Q: The site on this histidine phosphatase family protein from Actinomycetota mixes greasy side chains with charged ones. How can a binder cover the former without leaving the latter buried and unpaired? Ours is a 94-residue minibinder.

Target: MRLVLCRHAAAGDSGQAGRLAAALADLSLAAVYTSPLERAAVTAEAVAARHGLAPLVLDDLREIELGDVEGLQFDEYPPELQANLLNAPGTVQFPGGESYEQLRRRVVGALERIAVQHGDETVVAVSHAGAIRAALATWLSVPSNASFRLDQSFASVNVVDVVDGLPLVRLVNGCEPGR

Starting binder: MSEEEIEKLLKALLTGKGDKAQKIAKKFIKKEGKKKEKFAELDLEELEERAKEFKKIFLEEVKDDDDFDLDDEFIDKLARQFVLRFRMVMNWLT

Here is the predicted structure of the unmutated complex.
């Protein structure tokens, strides 16, 4: 099966969401899955509408839970958390939220279940930068602290073919040139 | 300069060991840490501009300090690596 894993468009950028939808319009899609977060759901709706589909919400595709720092700017984070994120992000535990390992396990689990359900089909899943990096790093055996070397632009396209449970990464961070 | 030496200094800057090291990282984070959407998509030219800002803060804070007698090429590499890590975190948080 083919998994087309997309990062959401920038919040409020309907033009970017529309361009992503146009780029995927010639695919034959069996389903469009989305994170429940609005920026992902809006992007997924734009894609799904071109295929006569309604997006299917999967909670496990959401970004890492920020817990106690939800709604704060990075300069307002506790200094120890700032240092952890900049030095060793794959070891992070957000106080009152999730660890990177919790994010990785739930996202990989959800995407692998989608792959099992959709033999010989193509599906889109709209998710977030951290979630997508965690999945790609797992399938490529990239150490967790190095997963951030896999860049993820807004409205990026990543393609993974899954053959008998073996992931083949075809494209990482496909986007408009010059971004 | 070795990549191990760069990693060691980056860790010291971020863990706040030494008044000047902590002050450099804190000053940059204070200046730039409020605009995560602005930083999420910086291209290489924009990253280099931010590295120059980090280097400016670094040189101001370590002037007259013999413990930070580093060559200019090492400071440039340090600045670029710090700013790249900062950009990757901002990209994640958007």
């Amino acid at each position: 099966m083919r998994l087309v894993l997309c990062r959401h468009a920038a919040a409020g950028d309907s033009g970017q969401a529309g361009r992503l939808a146009a780029a995927l319009a010639d695919l034959s899609l069996a389903a469009v899955y989305t994170s429940p977060l609005e920026r992902a759901a809006v992007t997924a709706e734009a894609v799904a509408a071109r295929h006569g589909l309604a997006p299917l919400v999967l909670d496990d595709l959401r970004e890492i839970e920020l817990g106690d720092v939800e709604g704060l700017q990075f300069d307002e984070y506790p200094p120890e958390l700032q240092a952890n994120l900049l030095n060793a992000p794959g070891t992070v535990q957000f106080p009152g939220g999730e660890s990177y390992e919790q994010l990785r396990r739930r996202v990989v689990g959800a995407l692998e279940r989608i792959a099992v359900q959709h033999g010989d089909e193509t599906v889109v899943a709209v998710s977030h930068a951290g979630a997508i990096r965690a999945a790609l790093a797992t399938w490529l055996s990239v150490p967790s602290n190095a997963s951030f070397r896999l860049d993820q632009s807004f409205a990026s396209v990543n393609v993974v073919d899954v053959v008998d449970g073996l992931p083949l990464v075809r494209l990482v961070n496909g986007c408009e040139p010059g971004r | 300069m070795s990549e191990e030496e760069i990693e060691k200094l980056l860790k010291a800057l971020l863990t706040g060991k030494g008044d000047k090291a902590q002050k450099i990282a804190k000053k940059f984070i204070k200046k730039e840490g409020k605009k995560k959407e602005k930083f999420a998509e910086l291209d290489l030219e924009e990253l280099e501009e931010r590295a120059k800002e980090f280097k400016k803060i670094f040189l101001e804070e370590v002037k007259d300090d013999d413990d930070f007698d580093l060559d200019d090429e090492f400071i440039d590499k340090l600045a670029r690596q710090f700013v790249l890590r900062f950009r990757m975190v901002m990209n994640w948080l958007t």

A: The starting design tries both. Its fifth helix sets F86, V89, M90 and W92 against nonpolar target residues, while its N91 and T94 hydrogen bond to target arginines. Its first two helices and nearby loops add further contacts. All structures and binding verdicts here come from computation, not measurement.

Q: Each step mutates the parent sequence, the best binder so far. What does K30A do?

A: It ranks about level with the parent. Lysine in the binder's second helix only grazes target D75, and so does alanine, so there is apparently little to lose.

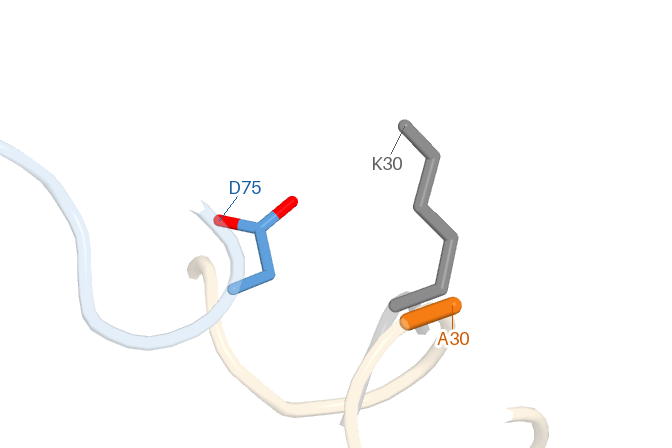
K30A near target D75, with the old side chain gray, the new one orange and target residues blue. Throughout, dashed lines are the polar contacts of just the one model drawn; the text goes by what most predictions agree on, which may be fewer bonds.

Q: What about W92Y+L93Y, in the fifth helix?

A: This is predicted to destabilize the complex greatly. Binder W92 hydrogen bonds to target E63 and nestles among I64, L85, V92, G130 and F148. Tyrosine sits differently, toward target P89, Y100, R133 and S147. Binder Y93 leaves target Y77 for I64, L85 and F94. The new contacts seem a poor substitute for tryptophan's fit, though either mutation could be responsible.

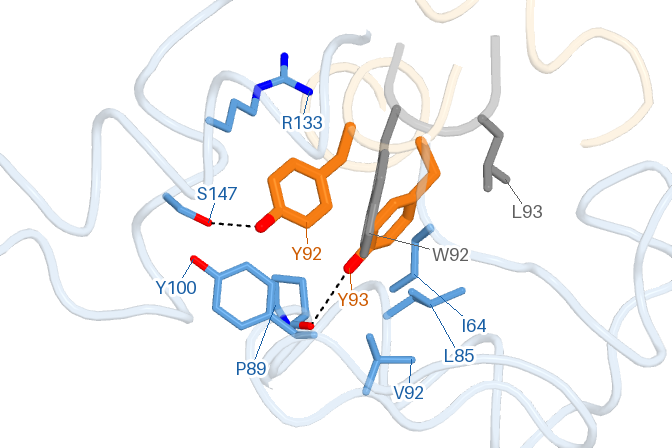
W92Y+L93Y with target I64, L85, P89, V92, Y100, R133 and S147.

Q: And R85K+N91F, in the same helix?

A: The pair scores below the parent. Binder R85 hydrogen bonds to the backbone of target L86, which lysine hardly reaches. Binder N91 bonds to target R133 and the Q152 backbone; phenylalanine cannot, and rests against R7, S153 and F154. Both losses may matter.

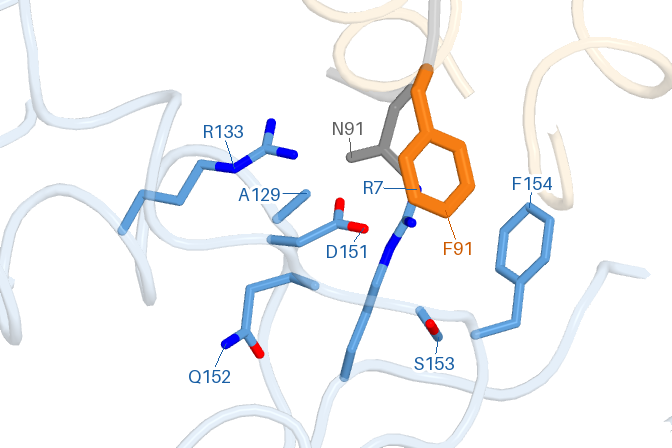
N91F among target R7, R133, D151, Q152, S153 and F154.

Q: How does W92R+L93I fare?

A: It is expected to be a weaker binder. Arginine abandons tryptophan's pocket and bonds to the backbone of target P89, while isoleucine keeps target Y77 and adds F74 and F94. A charged chain probably replaces a broad ring poorly here, but the mutations are not separated.

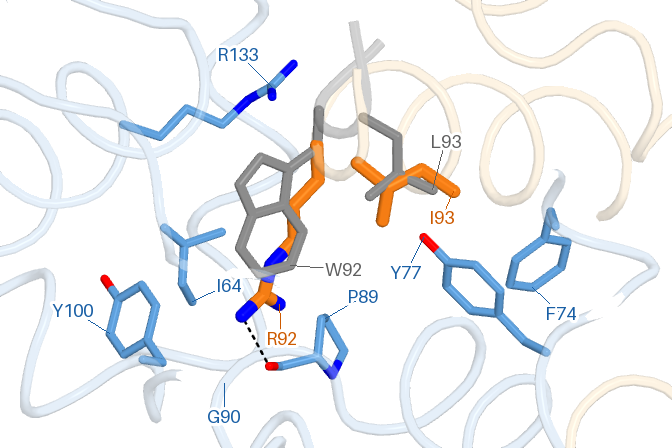
W92R+L93I beside target I64, F74, Y77, P89, Y100 and R133.

Q: What happens with I29L+L93Y?

A: It ranks worse. In the second helix, leucine retains target F74 and D75 but loses Q82. Tyrosine keeps target Y77 and adds L66. Binder G33 also loses its backbone hydrogen bond to target F74, suggesting that the second helix sits less snugly.

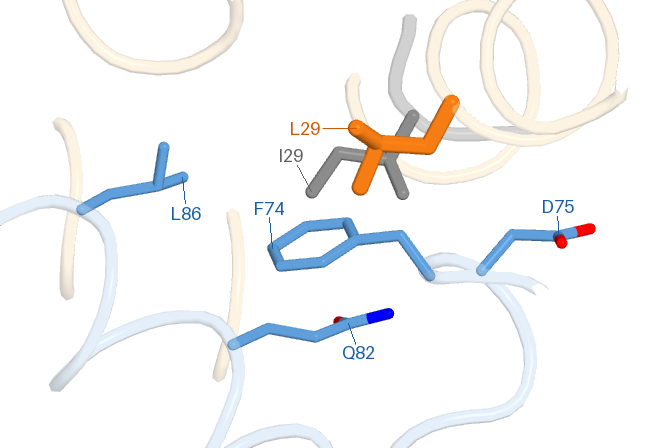
I29L with target F74, D75, Q82 and L86.

Q: And L10T+N91Q?

A: By the score, it is essentially tied. Binder L10, in the first helix, only brushes target N87, and threonine makes no lasting contact. Glutamine preserves asparagine's bonds to target R7, R133 and Q152 and adds D151, so a longer amide seems to fit.

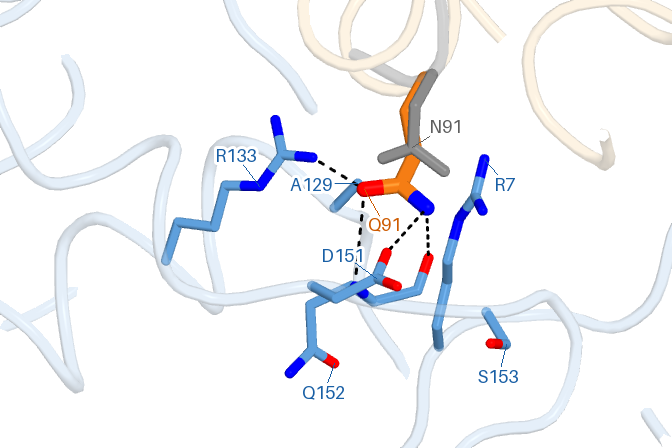
N91Q near target R7, R133, D151 and Q152.

Q: What does N91F do alone?

A: It is inferior by the score. The binder's backbone still bonds to target R7, but the bonds to R133 and Q152 vanish. This isolates the mutation, and suggests that a nonpolar ring leaves those polar groups without a partner.

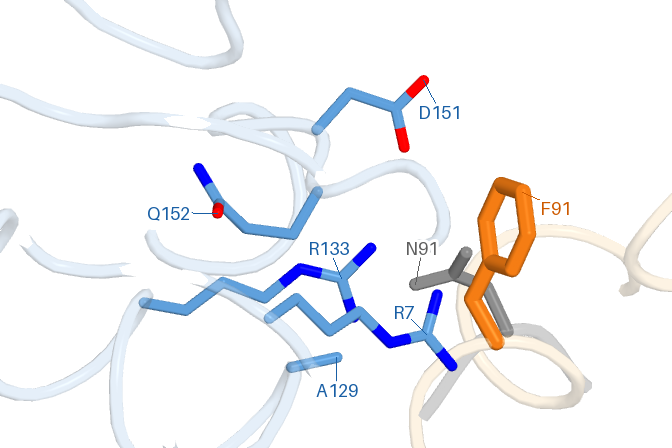
N91F facing target R7, A129, R133, D151 and Q152.

Q: How about L14F+L93E?

A: It scores far below the parent. In the first helix, L14 lies on target A83, L86 and N87, whereas phenylalanine keeps only L86. Glutamate leaves target Y77 to form salt bridges with R7 and R39 and a hydrogen bond with H8. Charges must shed water to pair, so these bonds may not repay the lost packing.

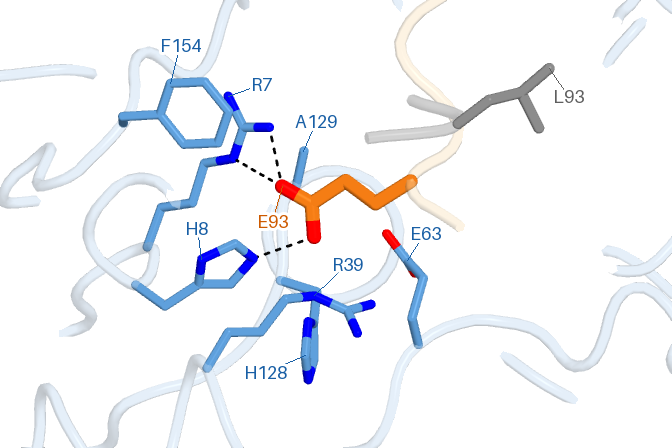
L93E with target R7, H8, R39, E63 and H128.

Q: And L14F+R85K?

A: That combination is predicted to destabilize the complex. Phenylalanine keeps leucine's partners this time, but lysine again loses the bond to target L86, and binder G33 loses its bond to target F74. The missing bonds are plausible causes, though neither mutation is tested alone.

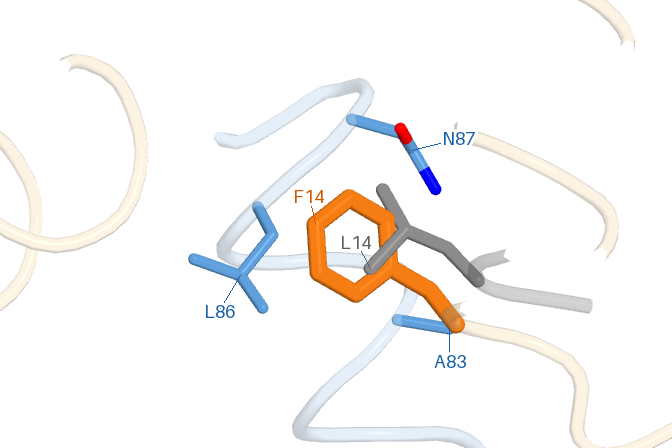
L14F against target A83, L86 and N87.

Q: What comes of I29F+W92F?

A: The ranking hardly moves. Binder F29 keeps isoleucine's partners and adds target L86. Binder F92 loses the bond to target E63 but stays against I64, L85, G130 and F148. Filling this pocket may matter more than that bond, unless F29 is compensating.

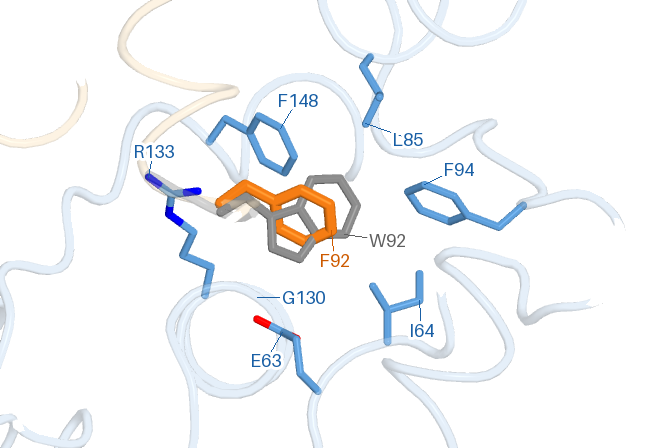
W92F among target E63, I64, L85, F94, G130 and F148.

Q: What about R87H, in the fifth helix?

A: It scores about the same. Binder R87 forms a salt bridge with target D151 but also lies near the positive R133. Histidine engages neither, so the lost attraction and relieved repulsion may cancel.

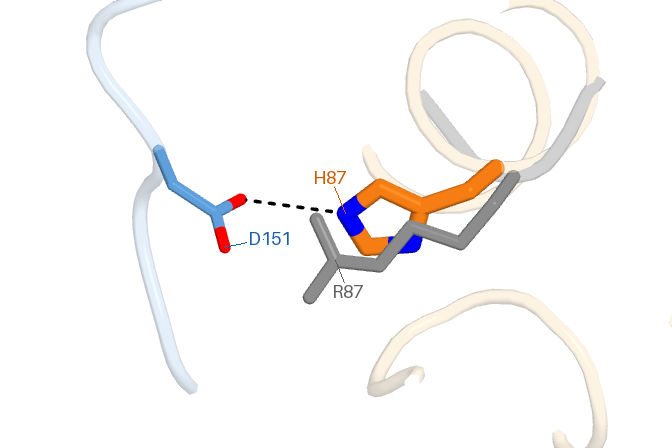
R87H near target D151.

Q: And K11M+M88I?

A: No clear change in stability is predicted. Binder K11 skims target N87, while methionine settles on A83. Isoleucine covers target F148 as M88 does, so either nonpolar side chain seems adequate.

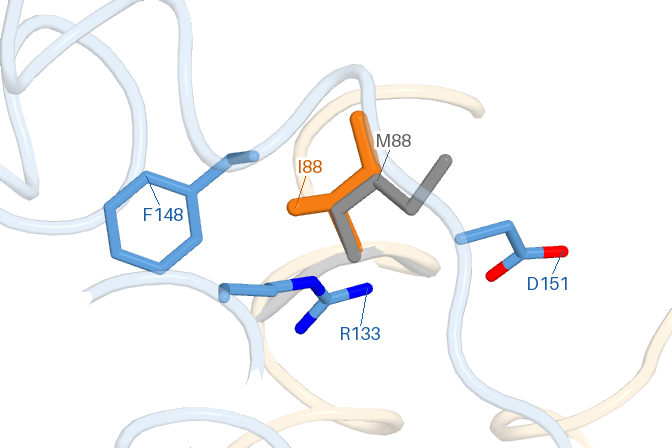
M88I with target R133, F148 and D151.

Q: How does K38E+V62T do?

A: It ranks better and becomes the parent sequence. These positions, in the binder's third and fourth helices, make no persistent target contact before or after. Binder L93 gains packing on target F74, but the contacts do not really explain the gain or show which mutation supplies it.

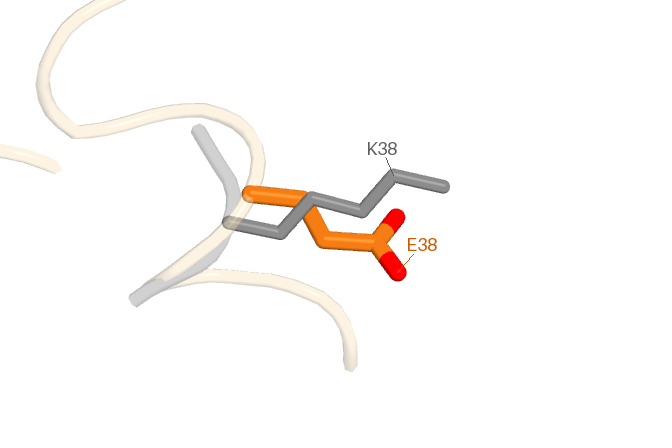
K38E, with no target residue close enough to be drawn.

Q: What does R85H do on that parent?

A: It is expected to be a stronger binder, and is carried forward alongside K38E+V62T. Arginine here bonds to the backbones of target L86 and N87; histidine keeps only the L86 bond. Perhaps a compact ring holds it at a smaller cost in flexibility, whereas the flexible lysine fails to hold it.

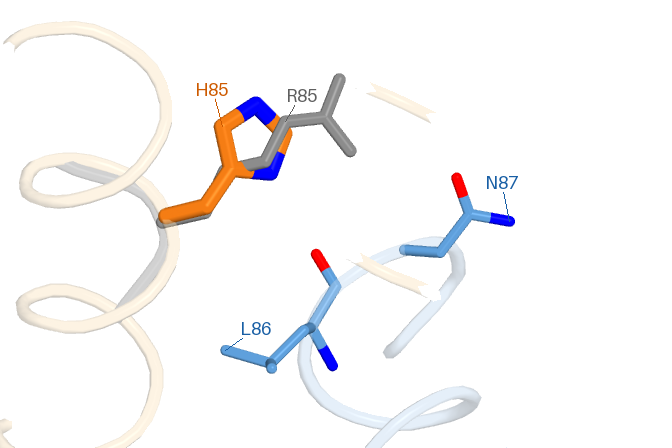
R85H beside target L86 and N87.

Q: And L14R+E41D?

A: This is far inferior by the score. Arginine bonds to the backbone of target L86 but loses leucine's packing on N87. In a binder loop, aspartate keeps glutamate's salt bridge to target R179 and its contacts with S153 and F154. Binder K34 also loses its salt bridge to target D75. Placing a charge against L86 may be costly, but E41D could contribute.

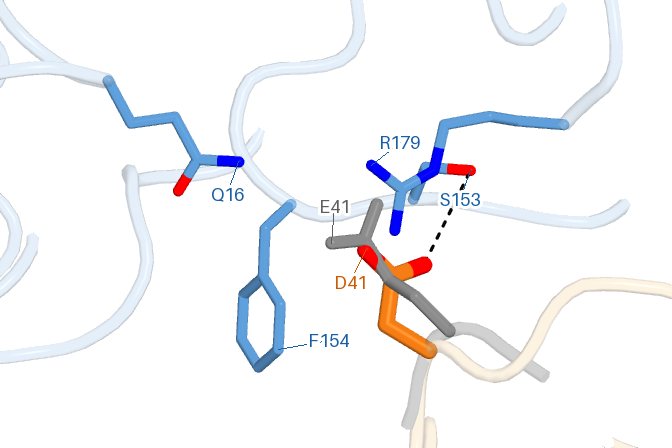
E41D with target Q16, S153, F154 and R179.

Q: What about L14M+K34L?

A: It ranks much worse. Methionine retains target L86 and N87. Leucine at loop position 34 still touches target Q73 but cannot pair with D75, and binder G33 loses its bond to target F74. Losing these polar links may loosen the region, though methionine may share the blame.

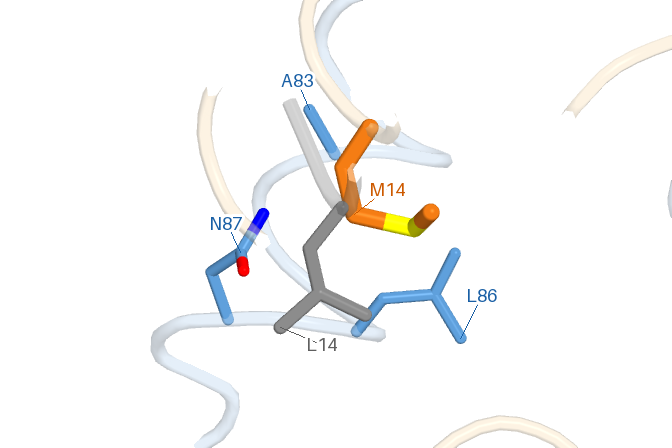
L14M next to target A83, L86 and N87.

Q: And L14P?

A: A large destabilization of the complex is predicted. Proline still touches target L86 and N87, but binder T15 loses target N87 and binder H85 loses its bond to target L86. Proline lacks the backbone NH used in helical hydrogen bonding, so it probably distorts the first helix.

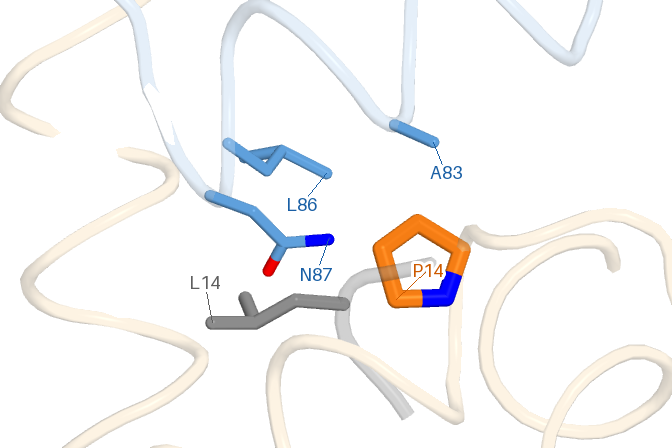
L14P near target A83, L86 and N87.

Q: Which design is best overall?

A: The one carrying K38E+V62T+R85H. It ranks far better than the start, and its interface is predicted with confidence.

Final binder: MSEEEIEKLLKALLTGKGDKAQKIAKKFIKKEGKKKEEFAELDLEELEERAKEFKKIFLEETKDDDDFDLDDEFIDKLARQFVLHFRMVMNWLT

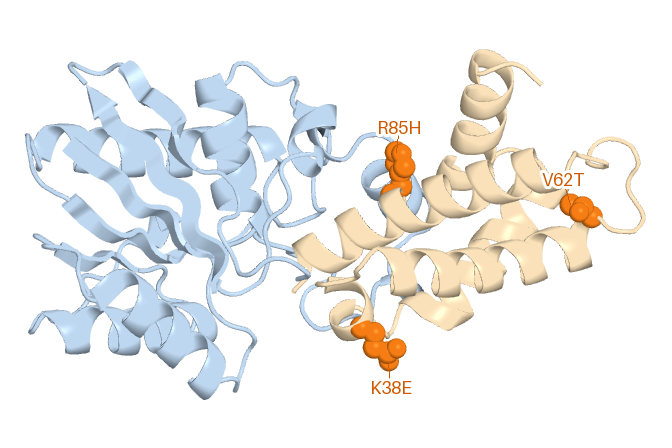
The final complex, with the target pale blue, the binder pale orange and side chains that differ from the start as orange spheres.

Q: What does this target want from a binder?

A: The predictions favor a nonpolar core with polar partners around it. Binder F86, V89 and M90, never varied, cover target F74, L85 and L86. Position 92 suits tryptophan, or phenylalanine alongside I29F, in the pocket by target I64 and F148. Binder L93 covers target F74 and Y77, and position 88 needs only a nonpolar side chain against target F148. Leucine is favored at 14, since every design replacing it ranks worse, although only proline is tested alone.

Among the binder's polar positions, the predictions favor an amide at 91 for target R133 and Q152, and histidine at 85 for the target L86 backbone. They also support keeping K34 by target D75, E41 by target R179, and the noncontacting E38 and T62 together. Binder positions 30 and 87 appear tolerant.

The clearest things to avoid are proline at 14 and phenylalanine at 91. On evidence from paired mutations, the predictions also disfavor lysine at 85, tyrosine at 92 or 93, and charges at 14, 92 or 93, even when these bring new hydrogen bonds or salt bridges.